Designing a nanobody against a Marinomonas 2Fe-2S protein

The target, a 2Fe-2S iron-sulfur cluster-binding protein from Marinomonas, or possibly one domain of it: MLYQCTYRSLAQQDSNISLHADETILEALTKHGVYTKKACINGACGICLMKLITGDIDYHGRTPRGLNSQEIADDYILPCIAKCRSDLTLLARPTTKSKNSAKK

The starting binder, a 125-residue nanobody: QVQLVESGGGVVQPGRSLRLSCAASGSGYIIYEMGWYRQAPGKQRELVASIKMSRNRPNYADSVKGRFTISRDNSKNTMYLQMNSLKPEDTAVYYCYAYALDLNSDDPDSFEDYWGQGTQVTVSS

The predicted pose of the binder on its target:
């Protein structure tokens, strides 16, 4: 199943990309040449987080360990493990997360 | 800008139903959340029901759970509130509400509140 994603970068530039339901959103963004921050690709660090404005995603049993409960409530998702279930609108968001994000 | 137009208000007897509609129009925005607020005379405006456009997650005030249902028709850009088992305490002006990203703002994180004009719902014997 093929869907469309509107992605707005931190520089407020919009990209319209094609998403296959069986690939991660990060894989699709990368194929279209869209720069994204990443460190892990398994959802543990949260550096790839983006805000889901419209549409639906599925983690297919994976757990977004890099998101705290407030981020989940604020509709942050992890494109590195998320797959789409509809057309999406995504915003890039600044993050303070790092590989060593245990700091306070 | 977002323009919100409500319809469907009226006067009904207790135990009856009404369906409110809210049509969203305009350009330069992406709606993140829509909902209904109500305000009775002498009281503060309160949330009745809302729905986020991500994953279509509804949220309801405790006082209306099980009686009211919020839904959307994406093809018509319209939100609905089905109000069943109406009580006199539901009497209020009902306002359509949207929380939307302004695509033309200088602030890249600009989300704005938008309000309809309100529609009166009166539940009376």
């Amino acid at each position: 199943m093929l869907y469309q994603c509107t992605y707005r970068s931190l520089a407020q530039q919009d990209s319209n990309i094609s998403l296959h339901a069986d690939e991660t959103i990060l894989e699709a963004l990368t194929k279209h040449g869209v720069y994204t921050k990443k460190a892990c690709i398994n959802g543990a660090c949260g550096i790839c987080l983006m805000k889901l404005i419209t549409g639906d995603i599925d983690y297919h049993g994976r757990t977004p360990r890099g998101l705290n409960s407030q981020e989940i409530a604020d509709d942050y998702i992890l494109p590195c493990i998320a797959k789409c279930r509809s057309d999406l609108t995504l915003l890039a968001r600044p993050t303070t997360k790092s590989k060593n994000s245990a700091k306070k | 800008q977002v323009q919100l137009v409500e319809s469907g208000g009226g006067v009904v007897q207790p135990g009856r139903s009404l369906r409110l509609s809210c049509a969203a129009s305009g350009s330069g925005y992406i709606i993140y959340e829509m909902g209904w607020y109500r305000q009775a005379p002498g009281k503060q405006r309160e949330l009745v029901a809302s729905i986020k456009m991500s994953r279509n997650r509804p949220n309801y005030a405790d006082s209306v759970k099980g009686r009211f249902t919020i839904s959307r028709d994406n093809s018509k850009n319209t939100m609905y509130l089905q109000m069943n088992s109406l009580k006199p305490e539901d009497t209020a002006v009902y306002y359509c509400y949207a929380y939307a990203l302004d695509l033309n703002s200088d602030d890249p994180d600009s989300f704005e509140d938008y309000w309809g004009q309100g529609t009166q719902v009166t539940v009376s014997s």

The site included target strand residues R8, Q12, K51 to T54, T89 and L91, loop residues G55 to I57, D75 and R93, and helical residues I72 to D74. Initially the binder's CDR1 and CDR2 loops gathered around target K51 to D56 and the acidic D75, while CDR3 reached target R8, Q12, I53 and R93. Numbering is sequential along each chain, not by an antibody scheme.

No experiment stands behind these structures or binding outcomes; all were computed. Each round changed the parent sequence, meaning the best design so far, and only an improvement replaced it.

Round 1. The binder carrying L103H+P108A was predicted to bind far worse than the parent sequence. In CDR3, L103 had packed against target R8 and P108 against target Q12. Histidine is more polar than leucine, and alanine lacks proline's backbone restraint. Either might have unsettled the loop, but the variant had no reliable pose to inspect.

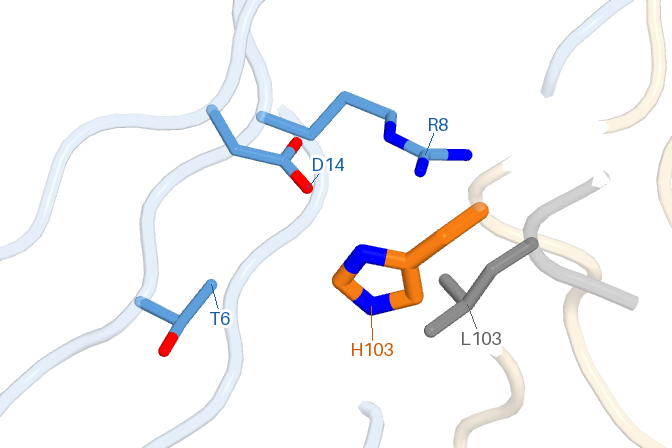
L103H near target T6, R8 and D14, with the old side chain gray, the new one orange and target residues blue. The close-ups each come from a single predicted structure, whose polar contacts are dashed; some don't hold up in repeat predictions, and the text doesn't count them.

Round 2. The I31F+D109R variant showed sharply reduced predicted binding, and could not be placed with confidence. CDR1's I31 had only grazed target I53 and T54, whereas CDR3's D109 had formed a salt bridge with target R93. Arginine there would set like charges together, a plausible cause, although the bulkier F31 may have contributed.

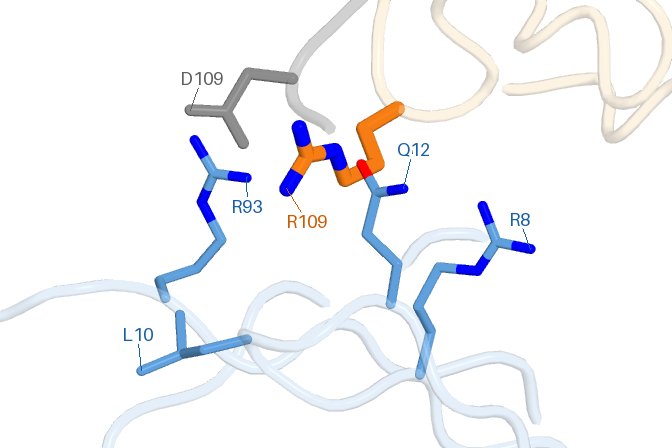
D109R laid onto the parent's pose, near target R8, L10, Q12 and R93.

Round 3. With Y32N+S54Y present, the binder's modelled hold loosened greatly, leaving no dependable pose. Y32 in CDR1 had hydrogen-bonded to target K51 and D75 and packed against them and target I53. S54 in CDR2 had touched target L52 and hydrogen-bonded to D75. Asparagine probably lacked the ring's reach, while tyrosine may have crowded serine's place.

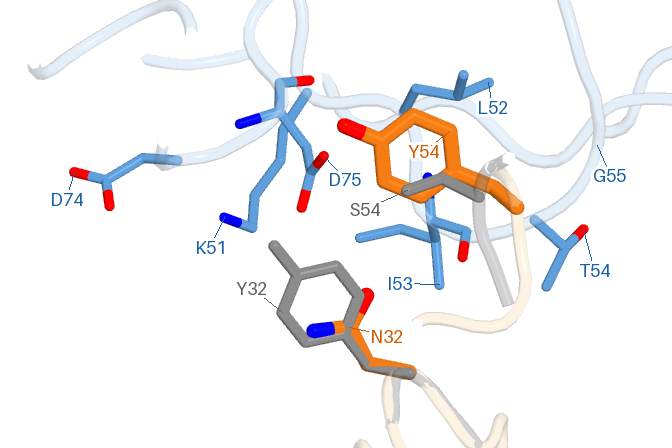
Y32N+S54Y laid onto the parent's pose, near target K51 to G55, D74 and D75.

Round 4. Carrying Y32F+D109N, the binder fell far below the parent sequence in predicted binding. Phenylalanine kept the ring but lacked the hydroxyl for bonding to target K51 and D75, and asparagine removed the charge facing target R93. These modest alterations left no trustworthy pose, suggesting that at least one of those polar groups mattered.

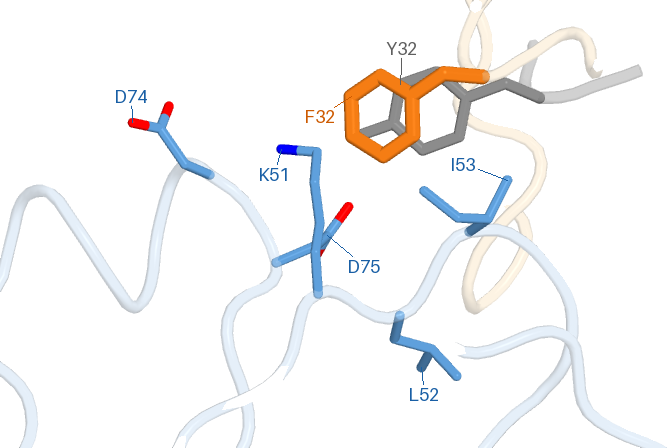
Y32F beside target K51, L52, I53, D74 and D75.

Round 5. The M53H+S54I+D106N variant showed much weaker computed binding, with its placement unresolved. CDR2's M53 had rested on target T54 and paired backbones with target G55, while CDR3's D106 had scarcely met target Q12. A ring at binder position 53 and a branched, nonpolar side chain at 54 may have obstructed that close approach.

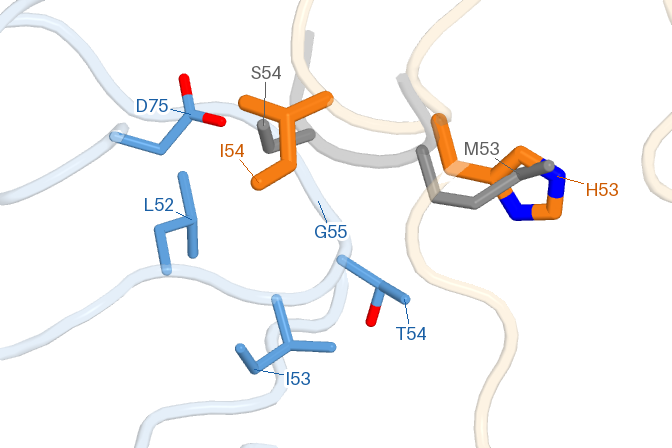
S54I and M53H beside target L52 to G55 and D75.

Round 6. Given Y32F+R55Y+D106S, the binder's grip was expected to slacken severely, and no convincing pose emerged. R55 in CDR2 had bonded to the backbone of target G55, packed against target D56 and formed a salt bridge with target D75. Tyrosine removed a positive charge from this acidic patch, but the missing Y32 hydroxyl or the loss of the peripheral D106 could also have been responsible.

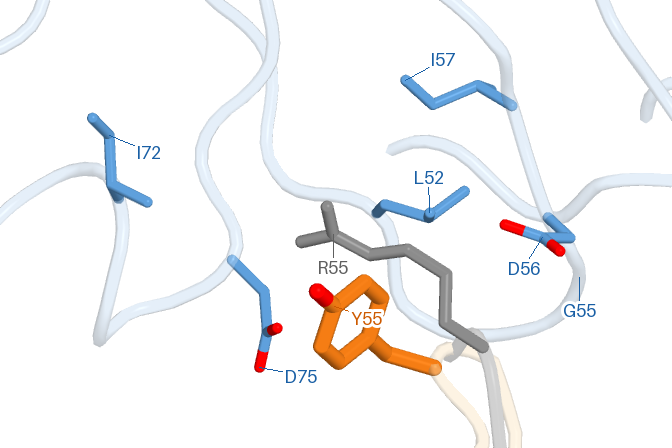
R55Y laid onto the parent's pose, near target L52, G55, D56, I57, I72 and D75.

Round 7. The binder with Y32N+S54L was predicted to underperform the parent sequence badly. As in round 3, it gave up the tyrosine and serine that had hydrogen-bonded to target D75, and its pose was uncertain. Leucine did no evident good in place of tyrosine at binder position 54, though the shared Y32N could explain both results.

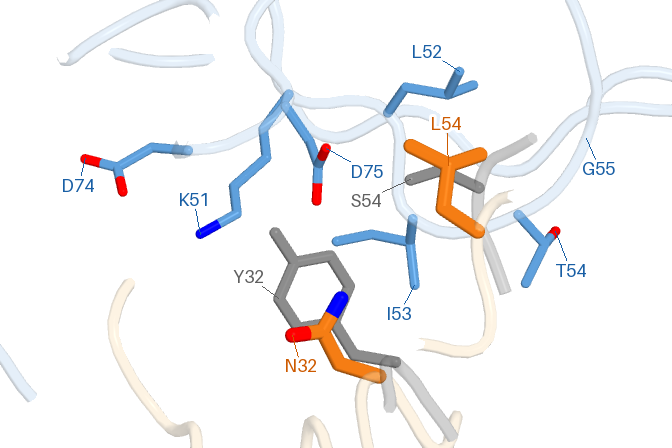
S54L and Y32N beside target K51 to G55, D74 and D75.

Round 8. The M53S+Y99K variant showed improved predicted binding and became the parent sequence. S53 kept methionine's contact with target T54 and its backbone bond to target G55, so the long side chain seemed dispensable. CDR3 position 99 made no lasting target contact before or after. Binder K52 gained packing against target D75, while binder R57 lost its salt bridge there. These contacts did not clearly explain the gain.

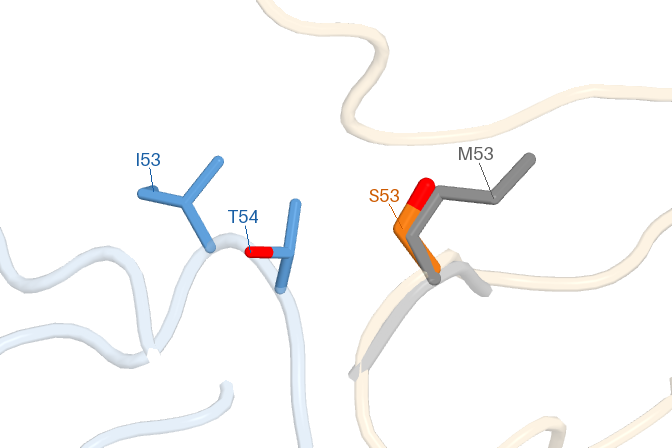
M53S beside target I53 and T54.

Round 9. With S54A+L101Y present, the modelled hold tightened, and both changes were carried forward. A54 gave up serine's hydrogen bond to target D75 but packed against target L52 and D75 and paired backbones with target I53. In CDR3, L101 had made no steady contact, whereas Y101 packed against target R8 and L91 and hydrogen-bonded to target Q12. Binder R57 also gained a bond to the backbone of target A73, while binder P108 lost its packing on target Q12. Closer backbone pairing and the added aromatic surface could each have helped.

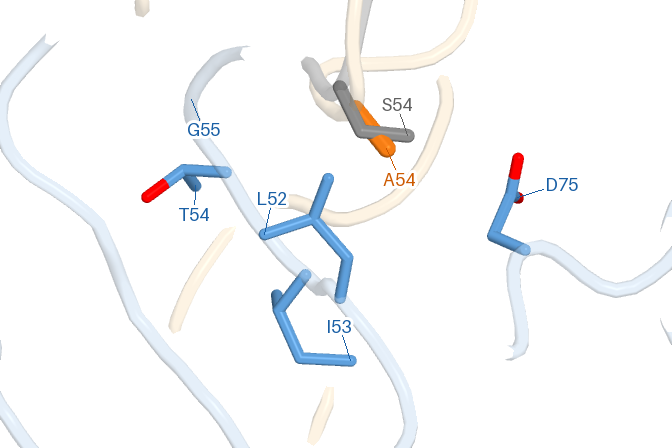
S54A beside target L52 to G55 and D75.

Round 10. The binder bearing K52L+D102P+L103Q trailed the new parent sequence by far in predicted binding, with no credible pose. CDR2's K52 had bonded to the backbone of target A73 and formed a salt bridge with target D75; leucine's side chain could do neither. Proline at 102 might also have distorted CDR3, where D102 had brushed target R8 and L103 had made a backbone hydrogen bond to it.

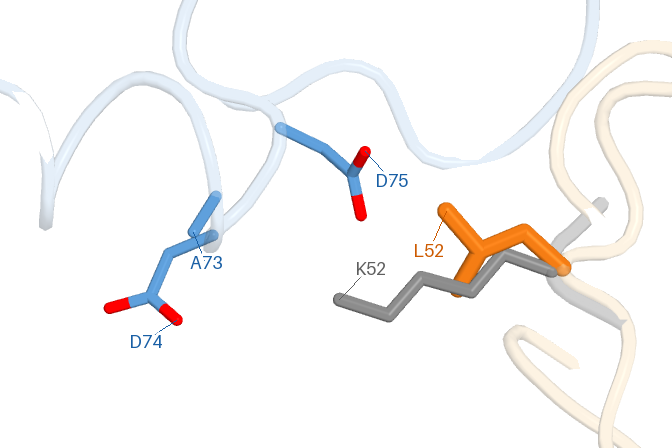
K52L laid onto the parent's pose, near target A73, D74 and D75.

Round 11. The K52N+F111D variant showed a steep drop in computed binding and could not be reliably positioned. Asparagine, though polar, lacked lysine's length and charge for meeting target D75. CDR3's F111 had packed against target K51 and I53, and aspartate was probably a poor partner for the nonpolar isoleucine.

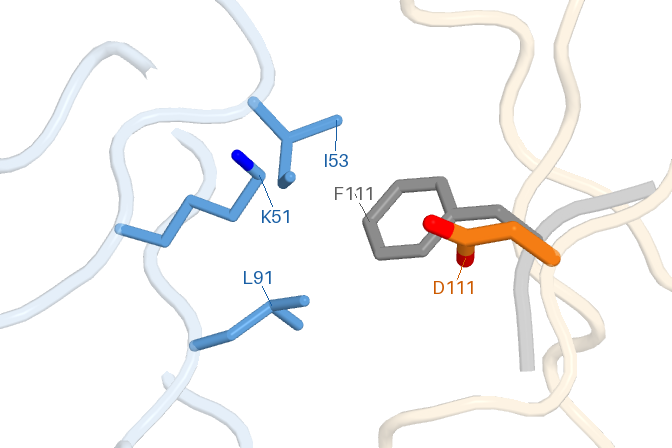
F111D laid onto the parent's pose, near target K51, I53 and L91.

Round 12. Once A54L+S105M was introduced, the predicted hold weakened drastically, and the pose became uncertain. CDR3's S105 had bonded to target Q12 through a backbone group, an interaction methionine might have kept. Crowding by L54 against target L52 and D75 seemed likelier, since every larger residue tried there had accompanied a heavy loss, though never alone.

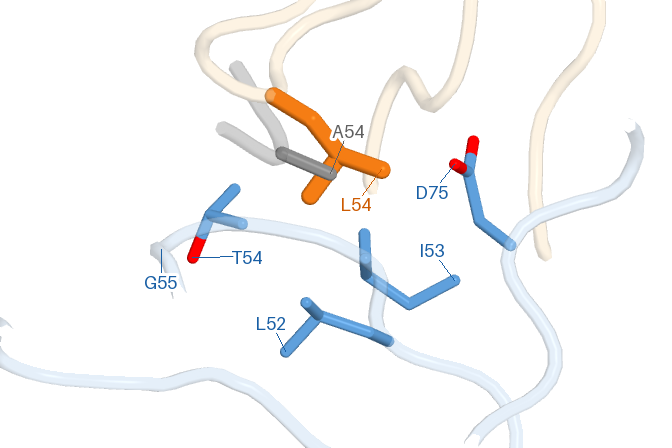
A54L beside target L52 to G55 and D75.

Round 13. The binder carrying S53N+D109T was predicted to bind less well than the parent sequence. N53 still touched target T54 but lost the backbone bond to target G55. T109 packed against target P94 in place of the salt bridge to R93. Binder R57 and P108 also lost their backbone-mediated bonds to target A73 and R93, respectively, so weakening in both loops probably contributed.

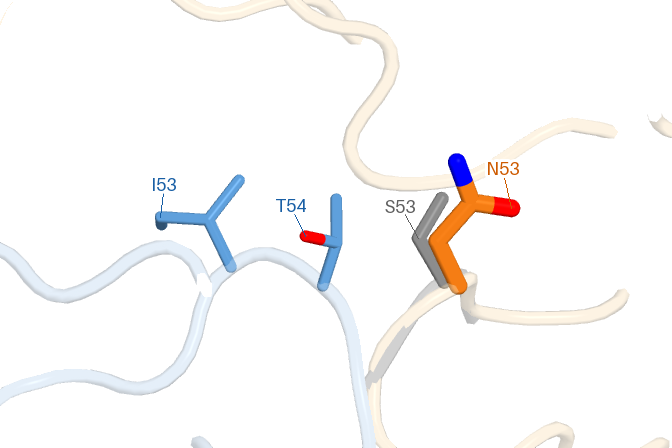
S53N beside target I53 and T54.

Round 14. The S53I+P108T variant showed reduced predicted binding. T108 kept the backbone bond to target R93 and added packing on target Q12. Binder I53, like N53, touched target T54 but no longer paired with target G55. Since methionine and serine had both allowed that pairing, branching near the backbone may have mattered more than length.

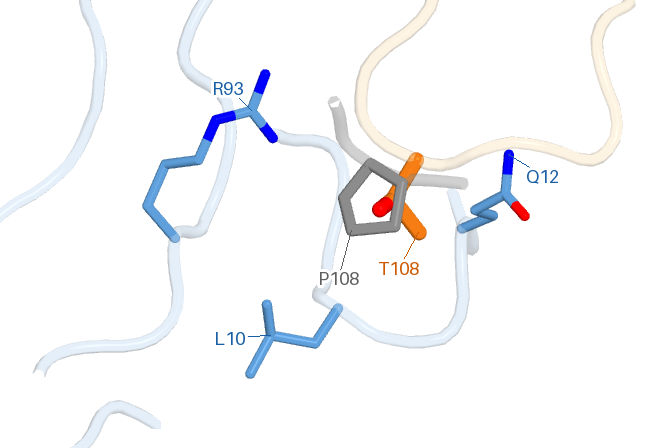
P108T beside target L10, Q12 and R93.

Round 15. With L103I+D106M present, the computed hold loosened greatly. I103 retained the backbone bond to target R8, and M106 packed against target R8 and Q12. However, binder Y101 shifted from target L91 to I53, binder P108 shifted from target R93 to K51, and binder Y32 lost its hydrogen bond to target K51. The added packing apparently came at the cost of a rearranged interface.

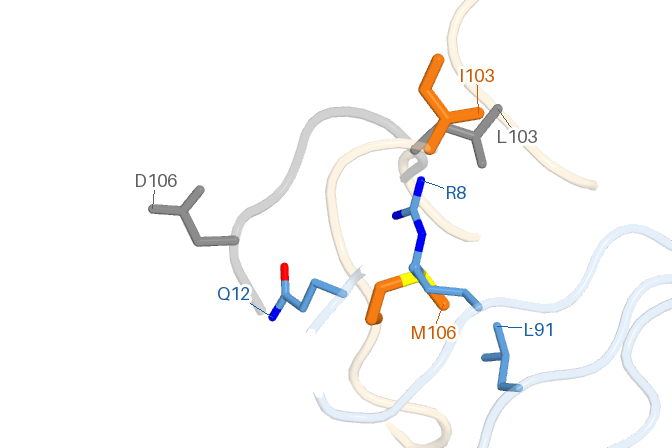
D106M and L103I near target R8, Q12 and L91, with the old binder laid onto the new pose.

Round 16. Carrying I30V+L103P+F111L, the binder was predicted to fall well short of the parent sequence. CDR1's I30 had packed against target I53, but V30 only skimmed target I53, T54 and T89. L111 lost phenylalanine's packing on target K51 and I53. Although P103 kept the backbone bond to target R8 and binder Y101 gained a hydrogen bond to it, thinner coverage of target I53 plausibly outweighed them.

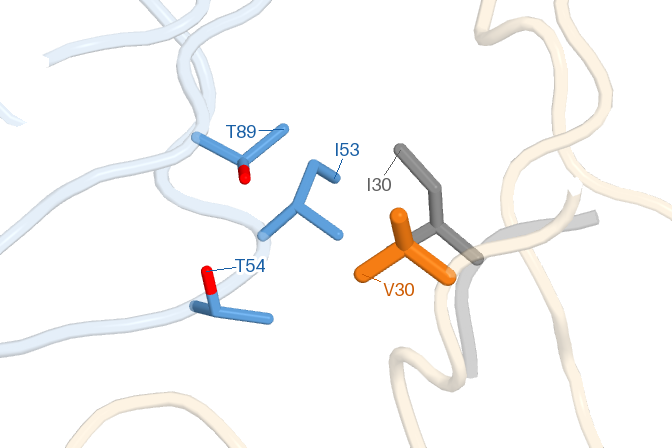
I30V beside target I53, T54 and T89.

Round 17. The I30V+R57K+D102G variant showed stronger predicted binding and became the parent sequence. Here V30 packed against target I53 and T54, so valine alone was unlikely to explain round 16. CDR2's K57 formed a salt bridge with target D75, as R57 had in the parent, and bonded to the backbone of target I72 instead of A73. G102, like aspartate, barely reached target R8, but may have let the neighboring Y101 gain its hydrogen bond to that residue. Binder Y32 lost a bond to the backbone of target D74, and no single change could be credited.

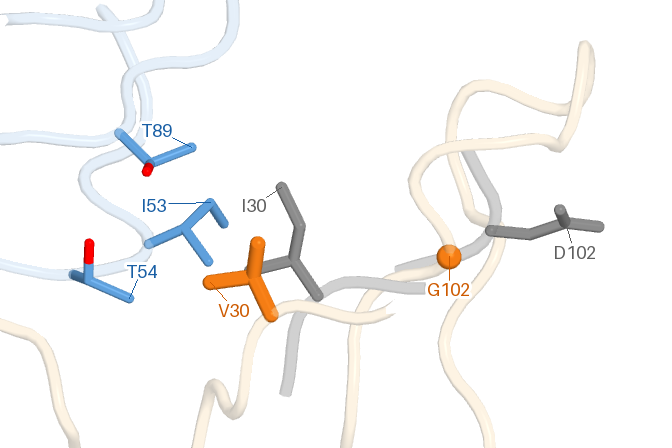
I30V and D102G, with target I53, T54 and T89 drawn.

The best design overall combined I30V+M53S+S54A+R57K+Y99K+L101Y+D102G, and was predicted to bind far better than the start, with a confidently modelled interface.

Its sequence: QVQLVESGGGVVQPGRSLRLSCAASGSGYVIYEMGWYRQAPGKQRELVASIKSARNKPNYADSVKGRFTISRDNSKNTMYLQMNSLKPEDTAVYYCYAKAYGLNSDDPDSFEDYWGQGTQVTVSS

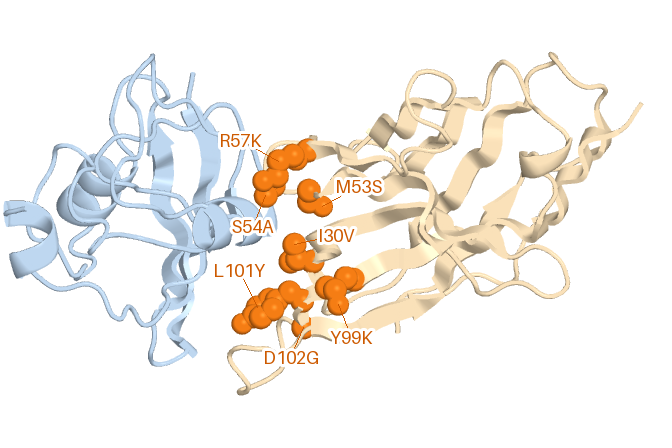
The final complex, with the target pale blue, the binder pale orange and side chains differing from the start as orange spheres.

Because changes always came in groups, the preferences at each position remained inferences. The predictions favored positive side chains at binder positions 52, 55 and 57, facing target D75 and D56, and tyrosine at 32 to bridge target K51 and D75. They favored serine at binder 53 and alanine at 54, where the backbone paired with target G55 and I53. Target I53 suited nonpolar cover from binder V30 and F111. Elsewhere in CDR3, the favored residues were Y101 against target R8 and L91, L103 and P108 along the loop, and an acidic D109 opposite target R93.

The predictions argued against bulk at binder position 54, branched or ring-bearing side chains at 53, and giving up the Y32 hydroxyl, the F111 ring or the charges at 52 and 109.